Q: The target is a HAD hydrolase-like protein from Pleomorphochaeta sp.

Target sequence: MKNYKLIIFDFDGTLVNSSPGIYNTANWTVKQLGLDEVEDIEQLNKFIGPPLKDCFKLTYNLDESLLDKACDLYRGKYEKSGQYEVEIFDGVENVLKQLRDKGYILAIATMKYREIVFSMLEHLDLVKYFEYIDGTNIEGTKYKAQILNEIVEHFNIDKKDSILIGDTDHDKDAAVEAKIDFLAVNYGFGYNKKTIVSKDMIGIASTPKDILSYIL

Starting nanobody, numbered sequentially: QVQLVESGGGLVQAGGSLRLSCAASGRTFSDYTMAWFRQAPGKEREFVAAVIDDDFPYYADSVKGRFTISRDNAKNTVFLQMNSLKPEDTAVYYCAADRTSGILVYERSYKYWGQGTQVTVSS

Folding the sequences together gives this model.
Amino acid sequence: MKNYKLIIFDFDGTLVNSSPGIYNTANWTVKQLGLDEVEDIEQLNKFIGPPLKDCFKLTYNLDESLLDKACDLYRGKYEKSGQYEVEIFDGVENVLKQLRDKGYILAIATMKYREIVFSMLEHLDLVKYFEYIDGTNIEGTKYKAQILNEIVEHFNIDKKDSILIGDTDHDKDAAVEAKIDFLAVNYGFGYNKKTIVSKDMIGIASTPKDILSYIL
Amino acid sequence: QVQLVESGGGLVQAGGSLRLSCAASGRTFSDYTMAWFRQAPGKEREFVAAVIDDDFPYYADSVKGRFTISRDNAKNTVFLQMNSLKPEDTAVYYCAADRTSGILVYERSYKYWGQGTQVTVSS
């Protein structure tokens, strides 16, 4: 039986369905640059998880010379409206409440800009559940494995007592690099019902409630 | 080794203003999150405001728009400008610090603490 103490969550696709705001803001941004929008959901899903500049390259094949302008446009639009086109996945808040009531330390590690993550958590009334919230810096140079190591070090908790919960291979790879356990969820944007457990996962949660069966 | 010393507390009438200072010593704090917490009599210590090393300030809902946190890294000092003070702002105000770039709103997340300064807001 695992005895975790520190539970670290990714944000988009794990705690919240933020895809409407992300997709609308991304497509709006490239339209301002005179480029075509993307309607293919599989291509749009590539825009969730990686650093923002990488997202523009992956989904739109955006030219290097436009990346700084695209990021500035995206951030402004997302701050004004995109961040509010979001919902908590059904069952997530109950999971957070139960974990806090049991004494688990909850944290967030995301590649989303940390000011925006905090604003969204305030909007959703979720700040109260998390003792450590972090995202990438304004330059987009802070990586998820670095954030994971900083959180673990901050609480002085053994890595074997720490776990990341996330919905993409980017999360899994970050957990492997940080040498903490990883629980996949398949209800978000990356993993799906066809995903099989790999050696770098302790399991796959099909609903937010299933997370409790791996942690408790 | 690390010391935090608050100053600027006192008695003020409702609607008034105060400016708190927290002088930090024992090391450079430019890469620390600096925060203010407060504790009213009979209540738990609660988060007020913090500023991260890249000058990102964040606030408790109860003080947004009235309080402003700022820092002067050259002087190793953090400030809390408190405007439009209300009687419910009456508390001991504590400066806190932690070496992290994360957003921290719980008191147990902060390793360094000052002794506190009393703020009393009369009606």

A: All structures and outcomes here come from a prediction model and may not reflect real binding.

Q: Assume the binder's CDR3 takes Asp98 to Ala. Is binding predicted to drop?

A: No, it's predicted to rise, making this the reference. Asp98 hydrogen-bonds to the target's His154, whereas alanine makes no steady contact, and the binder's Ser101 also loses a hydrogen bond to target Asp134. These losses don't explain the gain.

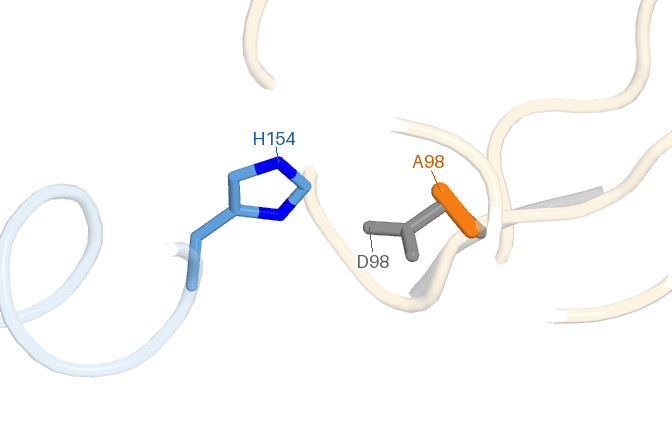
Asp98 to Ala near target His154, with the old side chain gray, the new one orange and target residues blue. Each close-up shows one of several predicted models, with close polar atoms joined by dashes; the discussion ignores those that don't recur across predictions.

Q: Relative to the reference, does Val105 to Ser with Tyr106 to Phe, both in CDR3, bind tighter or looser?

A: Far looser, by prediction, with no reliable pose. In the reference, Val105 rests against target Val127 and Tyr106 hydrogen-bonds to target Arg100 and the Lys128 backbone. Losing a greasy contact, the tyrosine hydroxyl or both may be responsible.

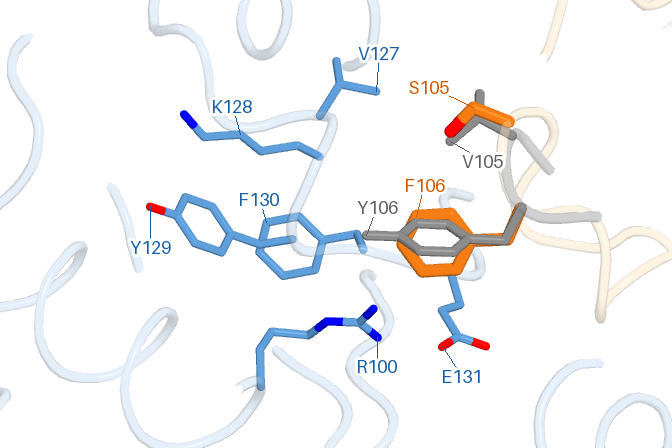
Val105 to Ser and Tyr106 to Phe, overlaid on the earlier pose, near target Arg100, Val127 and Lys128.

Q: What would you expect from Phe56 to Trp in CDR2, with Ser101 to Ala and Val105 to Leu in CDR3?

A: Expect roughly unchanged binding, so the reference stays. Tryptophan keeps the contacts with target Glu115 and Phe118, leucine adds Phe118 to Val127, and alanine still bonds to target Lys142, through its backbone. The binder's Thr100 lets go of target Tyr132, perhaps offsetting any gain.

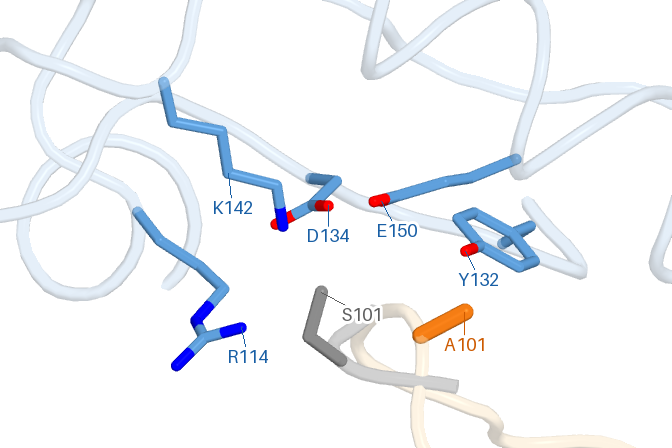
Ser101 to Ala near target Arg114, Tyr132 and Lys142.

Q: Assume Ser101 to Val, Leu104 to Ser and Val105 to Phe, all in CDR3. Is binding predicted to drop?

A: Yes, sharply, and the model cannot place the binder confidently. Serine gives up the leucine that covers target Tyr132 and His154, valine lacks a hydroxyl for target Lys142, and phenylalanine may crowd target Val127. No single cause stands out.

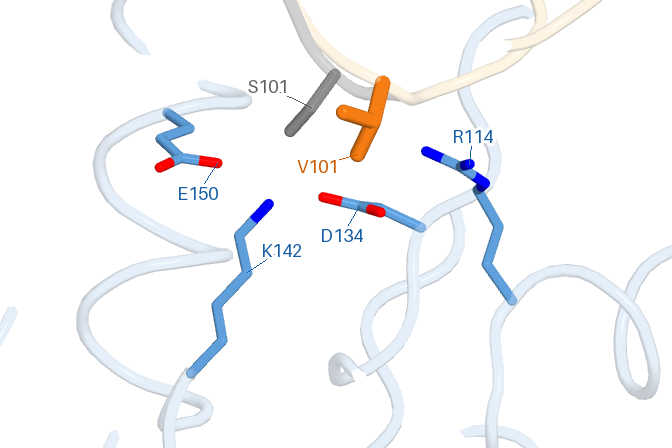
Ser101 to Val near target Arg114, Asp134 and Lys142.

Q: Is the mutant with Thr100 to Val and Arg108 to His in CDR3 tighter or looser?

A: Much looser, the model predicts. Valine still touches target Tyr132 and reaches His154, but loses threonine's hydrogen bond to the tyrosine. Histidine reduces a salt bridge with target Glu131 to a hydrogen bond. Either polar loss could matter.

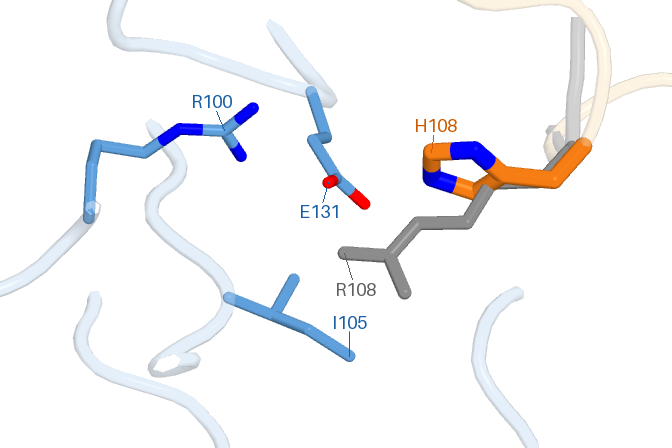
Arg108 to His near target Arg100, Ile105 and Glu131.

Q: What would you expect from Thr100 to Val with Ile103 to Val, also in CDR3?

A: Expect much weaker binding. The hydrogen bond to target Tyr132 goes again. Ile103 nestles against target Phe118 and Ile133 and pairs backbones with Ile133, while the shorter valine only grazes the surface, which suggests a lost anchor.

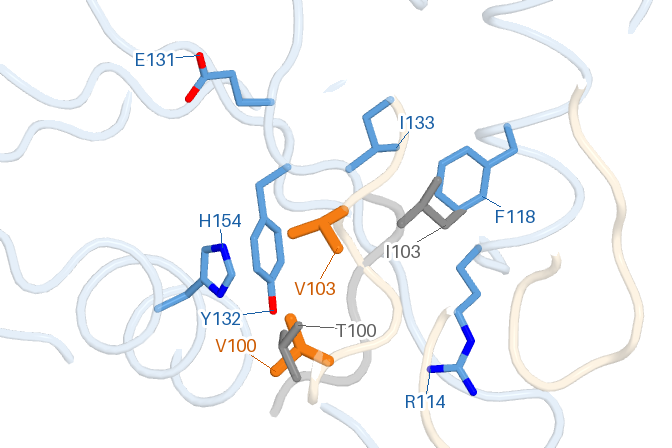
Ile103 to Val and Thr100 to Val near target Phe118, Tyr132 and Ile133.

Q: Assume CDR3 takes Thr100 to Arg, Ser101 to Pro, Val105 to Ala and Tyr106 to Pro. Is binding predicted to drop?

A: Yes, steeply, with no trustworthy pose. Side chains that meet the target's Tyr132, Lys142, Val127 and Arg100 all change at once. Prolines also restrict the backbone and remove its hydrogen-bond donors, possibly distorting the loop.

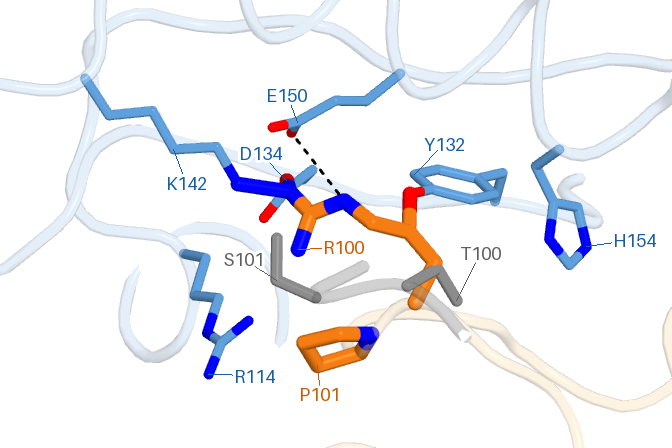
Thr100 to Arg and Ser101 to Pro near target Arg114, Tyr132 and Lys142.

Q: Tighter or looser with Phe56 to His, Thr100 to Trp, Gly102 to Tyr and Leu104 to Phe?

A: Predicted far looser, without a dependable pose. Three large rings enter CDR3 where smaller residues lie along target Tyr132, so crowding is plausible. The histidine in CDR2 also offers target Phe118 a more polar partner.

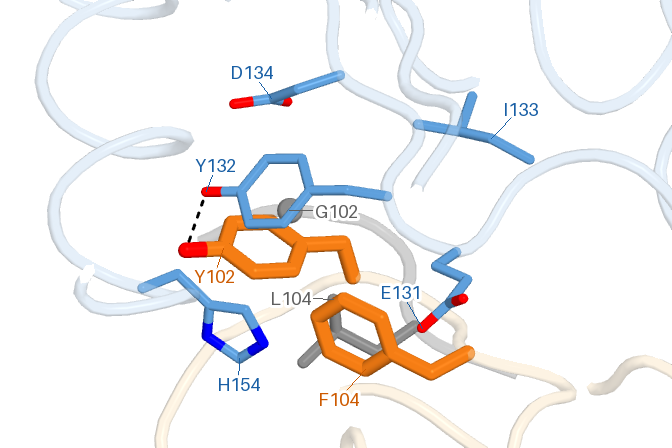
Gly102 to Tyr and Leu104 to Phe near target Tyr132, Asp134 and His154.

Q: What would you expect from Gly102 to Ala and Ser109 to Thr in CDR3?

A: Expect stronger binding, and both are carried forward. The old residues only brush the target. Alanine now sits against its Tyr132 and Asp134, while threonine meets its Glu131 and Phe155 and bonds to His154 through the backbone. The added methyl groups may fill small gaps, though the binder's Leu104 leaves His154.

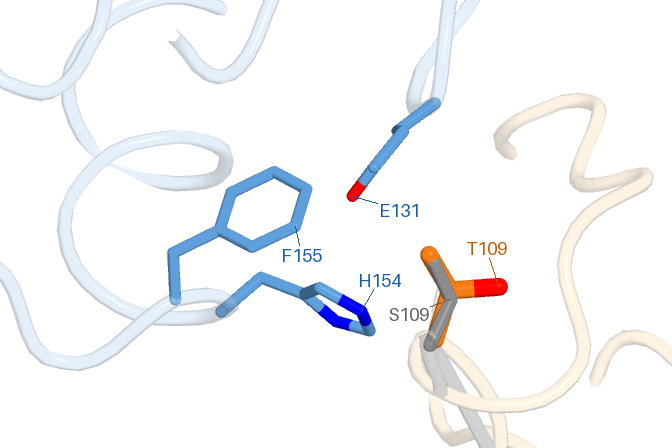
Ser109 to Thr near target Glu131, His154 and Phe155.

Q: Assume Phe56 to Tyr and Tyr106 to Gly. Is binding predicted to drop?

A: Yes, by a lot. Tyr56 keeps target Glu115 but loses Phe118. Glycine gives up the ring's contacts with target Arg100, Lys128 and Phe130 and hardly reaches Glu131. The binder's Asp53 also loses a salt bridge to target Arg114, and little seems to compensate.

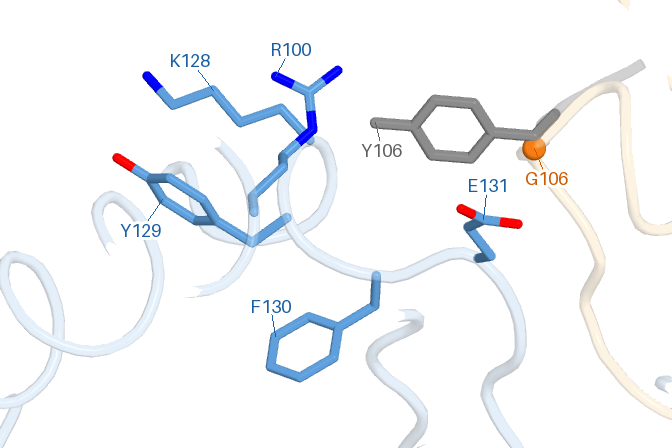
Tyr106 to Gly near target Arg100, Lys128, Phe130 and Glu131.

Q: Tighter or looser with Ile52 to Leu and Asp54 to Ser in CDR2, plus Ser101 to Asp and Arg108 to Tyr?

A: Looser, by prediction. Leu52 eases away from target Arg114, and the mutations at 54 and 108 remove salt bridges to target Arg114 and Glu131. Asp101 gains bridges to target Arg114 and Lys142, but sits near the acidic Asp134 and Glu150, which may cancel that benefit.

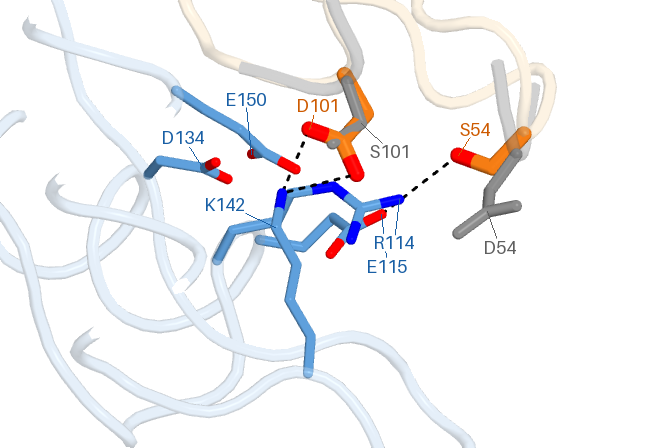
Ser101 to Asp and Asp54 to Ser near target Arg114, Glu115, Asp134 and Lys142.

Q: What would you expect from Ile52 to Leu alone?

A: Expect weaker binding. Both side chains lean on target Arg114, so the contacts don't explain it. The different branching may suit this CDR2 conformation less well.

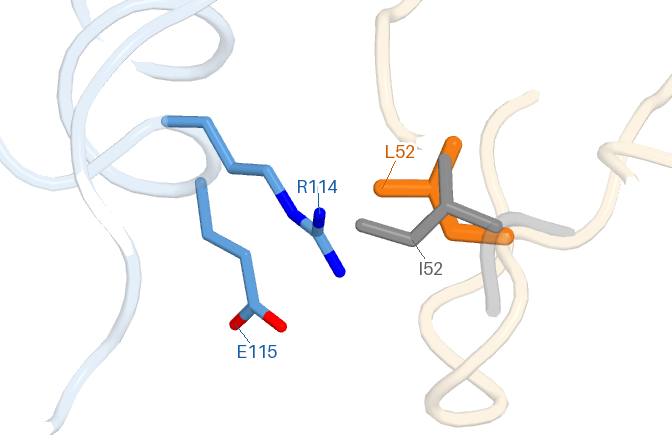
Ile52 to Leu near target Arg114 and Glu115.

Q: Assume Ile52 to Leu with Thr109 to Ala. Is binding predicted to drop?

A: Yes, predicted to drop. Leucine still touches target Arg114, and alanine keeps the backbone bond to target His154 but loses Glu131 and Phe155. Since the leucine is unfavorable by itself, alanine's share is unclear.

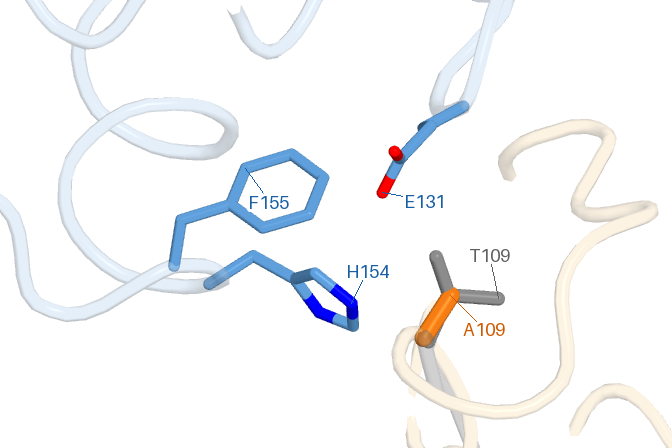
Thr109 to Ala near target Glu131, His154 and Phe155.

Q: Tighter or looser with Phe56 to Tyr and Pro57 to Thr in CDR2, plus Tyr106 to Gly and Thr109 to Ala?

A: Predicted tighter, and all four enter the reference. The binder's Gly106 and Val105 now pair backbones with target Glu131, and Ala109 retains Glu131, His154 and Phe155. That may outweigh losing the Tyr106 ring, Tyr56's contact with target Phe118 and CDR2's salt bridges to target Arg114.

The same mutations at 56 and 106 fare badly as a pair, so Thr57, Ala109 or both make the difference. Position 57 has no steady target contact before or after, so any effect there is probably on loop shape.

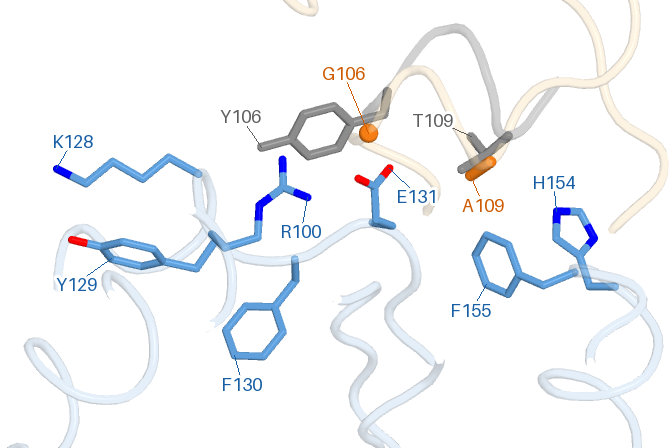
Tyr106 to Gly and Thr109 to Ala near target Arg100, Glu131, His154 and Phe155.

Q: What would you expect from Tyr56 to Phe with Leu104 to Ile?

A: Expect about the same binding, so neither is kept. Phenylalanine regains target Phe118, and isoleucine covers target Tyr132 as leucine does. The binder's Gly106 loses its backbone bond to target Glu131, perhaps evening things out.

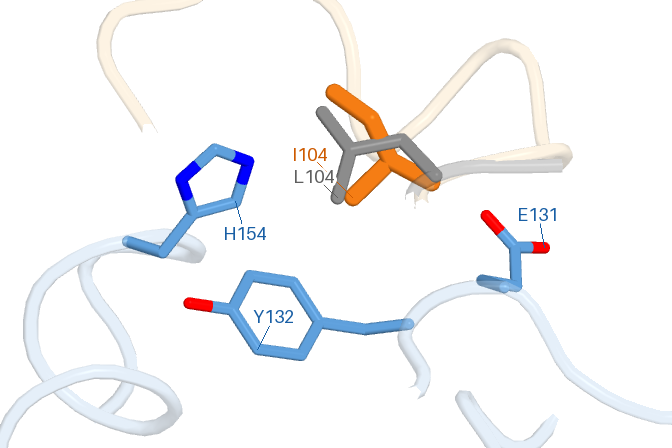
Leu104 to Ile near target Glu131, Tyr132 and His154.

Q: Assume Lys111 to Asn in CDR3. Is binding predicted to drop?

A: No, predicted to stay level, and the reference stands. Lysine has no steady contact and asparagine only skims target His154, so the position seems peripheral.

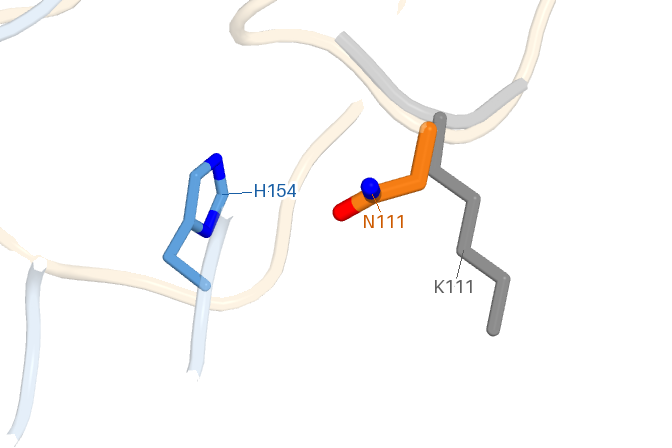
Lys111 to Asn near target His154.

Q: Tighter or looser with Ala98 to Val, Val105 to Leu, Glu107 to Arg and Arg108 to His in CDR3?

A: Far looser, the model predicts. Val98 settles against target His154, Leu105 reaches target Ile133, and position 107 stays marginal. However, histidine loses Arg108's salt bridge to target Glu131, its contact with target Ile105 and its bonds to the target backbone at Gly103 and Tyr104. That is the likeliest cost, though it isn't isolated.

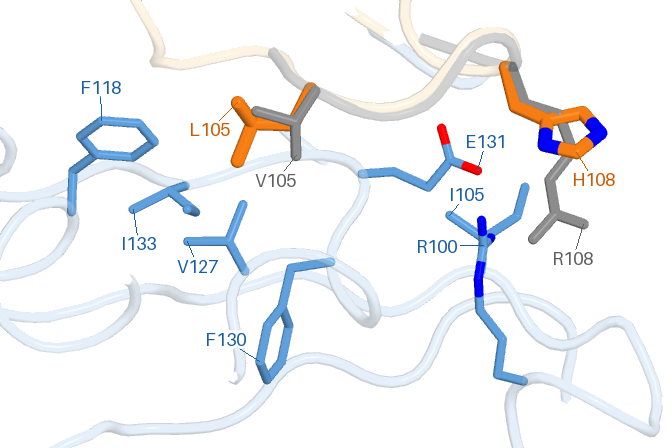
Arg108 to His and Val105 to Leu near target Ile105, Val127, Glu131 and Ile133.

Q: What would you expect from Thr33 to Val in CDR1, with Ile52 to Leu and Asp53 to Pro in CDR2?

A: Expect stronger binding, and all three are kept. Leu52 presses on target Arg114, which isoleucine now only brushes, and the binder's Asp54 regains its salt bridge there, though Gly106 loses its backbone bond to target Glu131. Positions 33 and 53 make no steady contact before or after, so they may help by shaping CDR2. Leucine alone hurts in an earlier reference, so its value appears to depend on context.

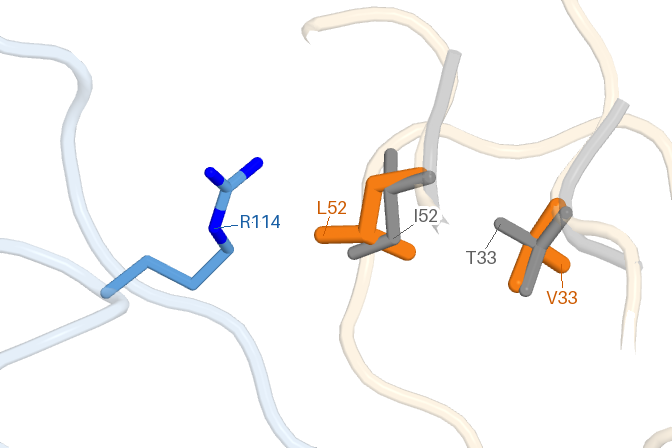
Ile52 to Leu and Thr33 to Val, with target Arg114.

Q: Which design is best overall?

A: That last mutant, with a confidently modelled interface and far better predicted binding than the start. It carries Val33, Leu52, Pro53, Tyr56, Thr57, Ala98, Ala102, Gly106 and Ala109.

Final sequence: QVQLVESGGGLVQAGGSLRLSCAASGRTFSDYVMAWFRQAPGKEREFVAAVLPDDYTYYADSVKGRFTISRDNAKNTVFLQMNSLKPEDTAVYYCAAARTSAILVGERAYKYWGQGTQVTVSS

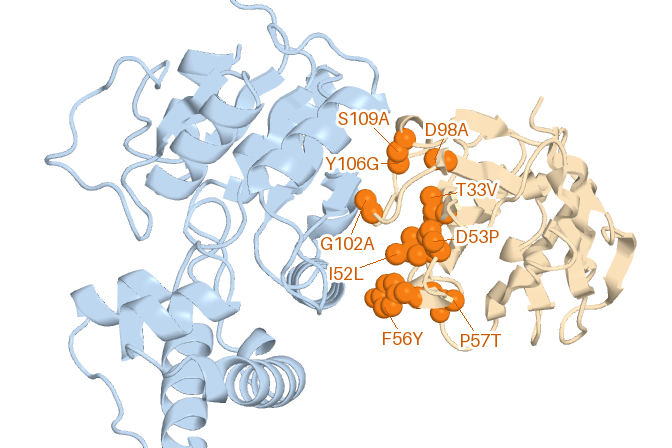
The final complex, target pale blue and binder pale orange, with side chains that differ from the start as orange spheres.

Q: What does this target want from a binder?

A: The predictions favor a CDR3 that pairs backbones with the target's Glu131 and Ile133. On the binder, that goes with Ile103 against target Phe118 and Ile133, aliphatic side chains at 104 and 105 for target Tyr132 and Val127, and small residues at 98, 101, 102 and 109. Thr100 hydrogen-bonds to target Tyr132 and Arg108 forms a salt bridge with target Glu131. Every mutant replacing either scores worse, though always alongside other mutations.

In CDR2, the predictions favor an aliphatic residue at 52 and Asp54 beside target Arg114, with aromatic rings at 56 and 58 for target Glu115 and Phe118. Framework Lys64 adds a salt bridge to target Glu122.

They disfavor combinations that put bulky rings or prolines in the middle of CDR3, shorten Ile103, or make 104 or 105 polar. Glycine at 106 and leucine at 52 are favored only with suitable accompanying mutations.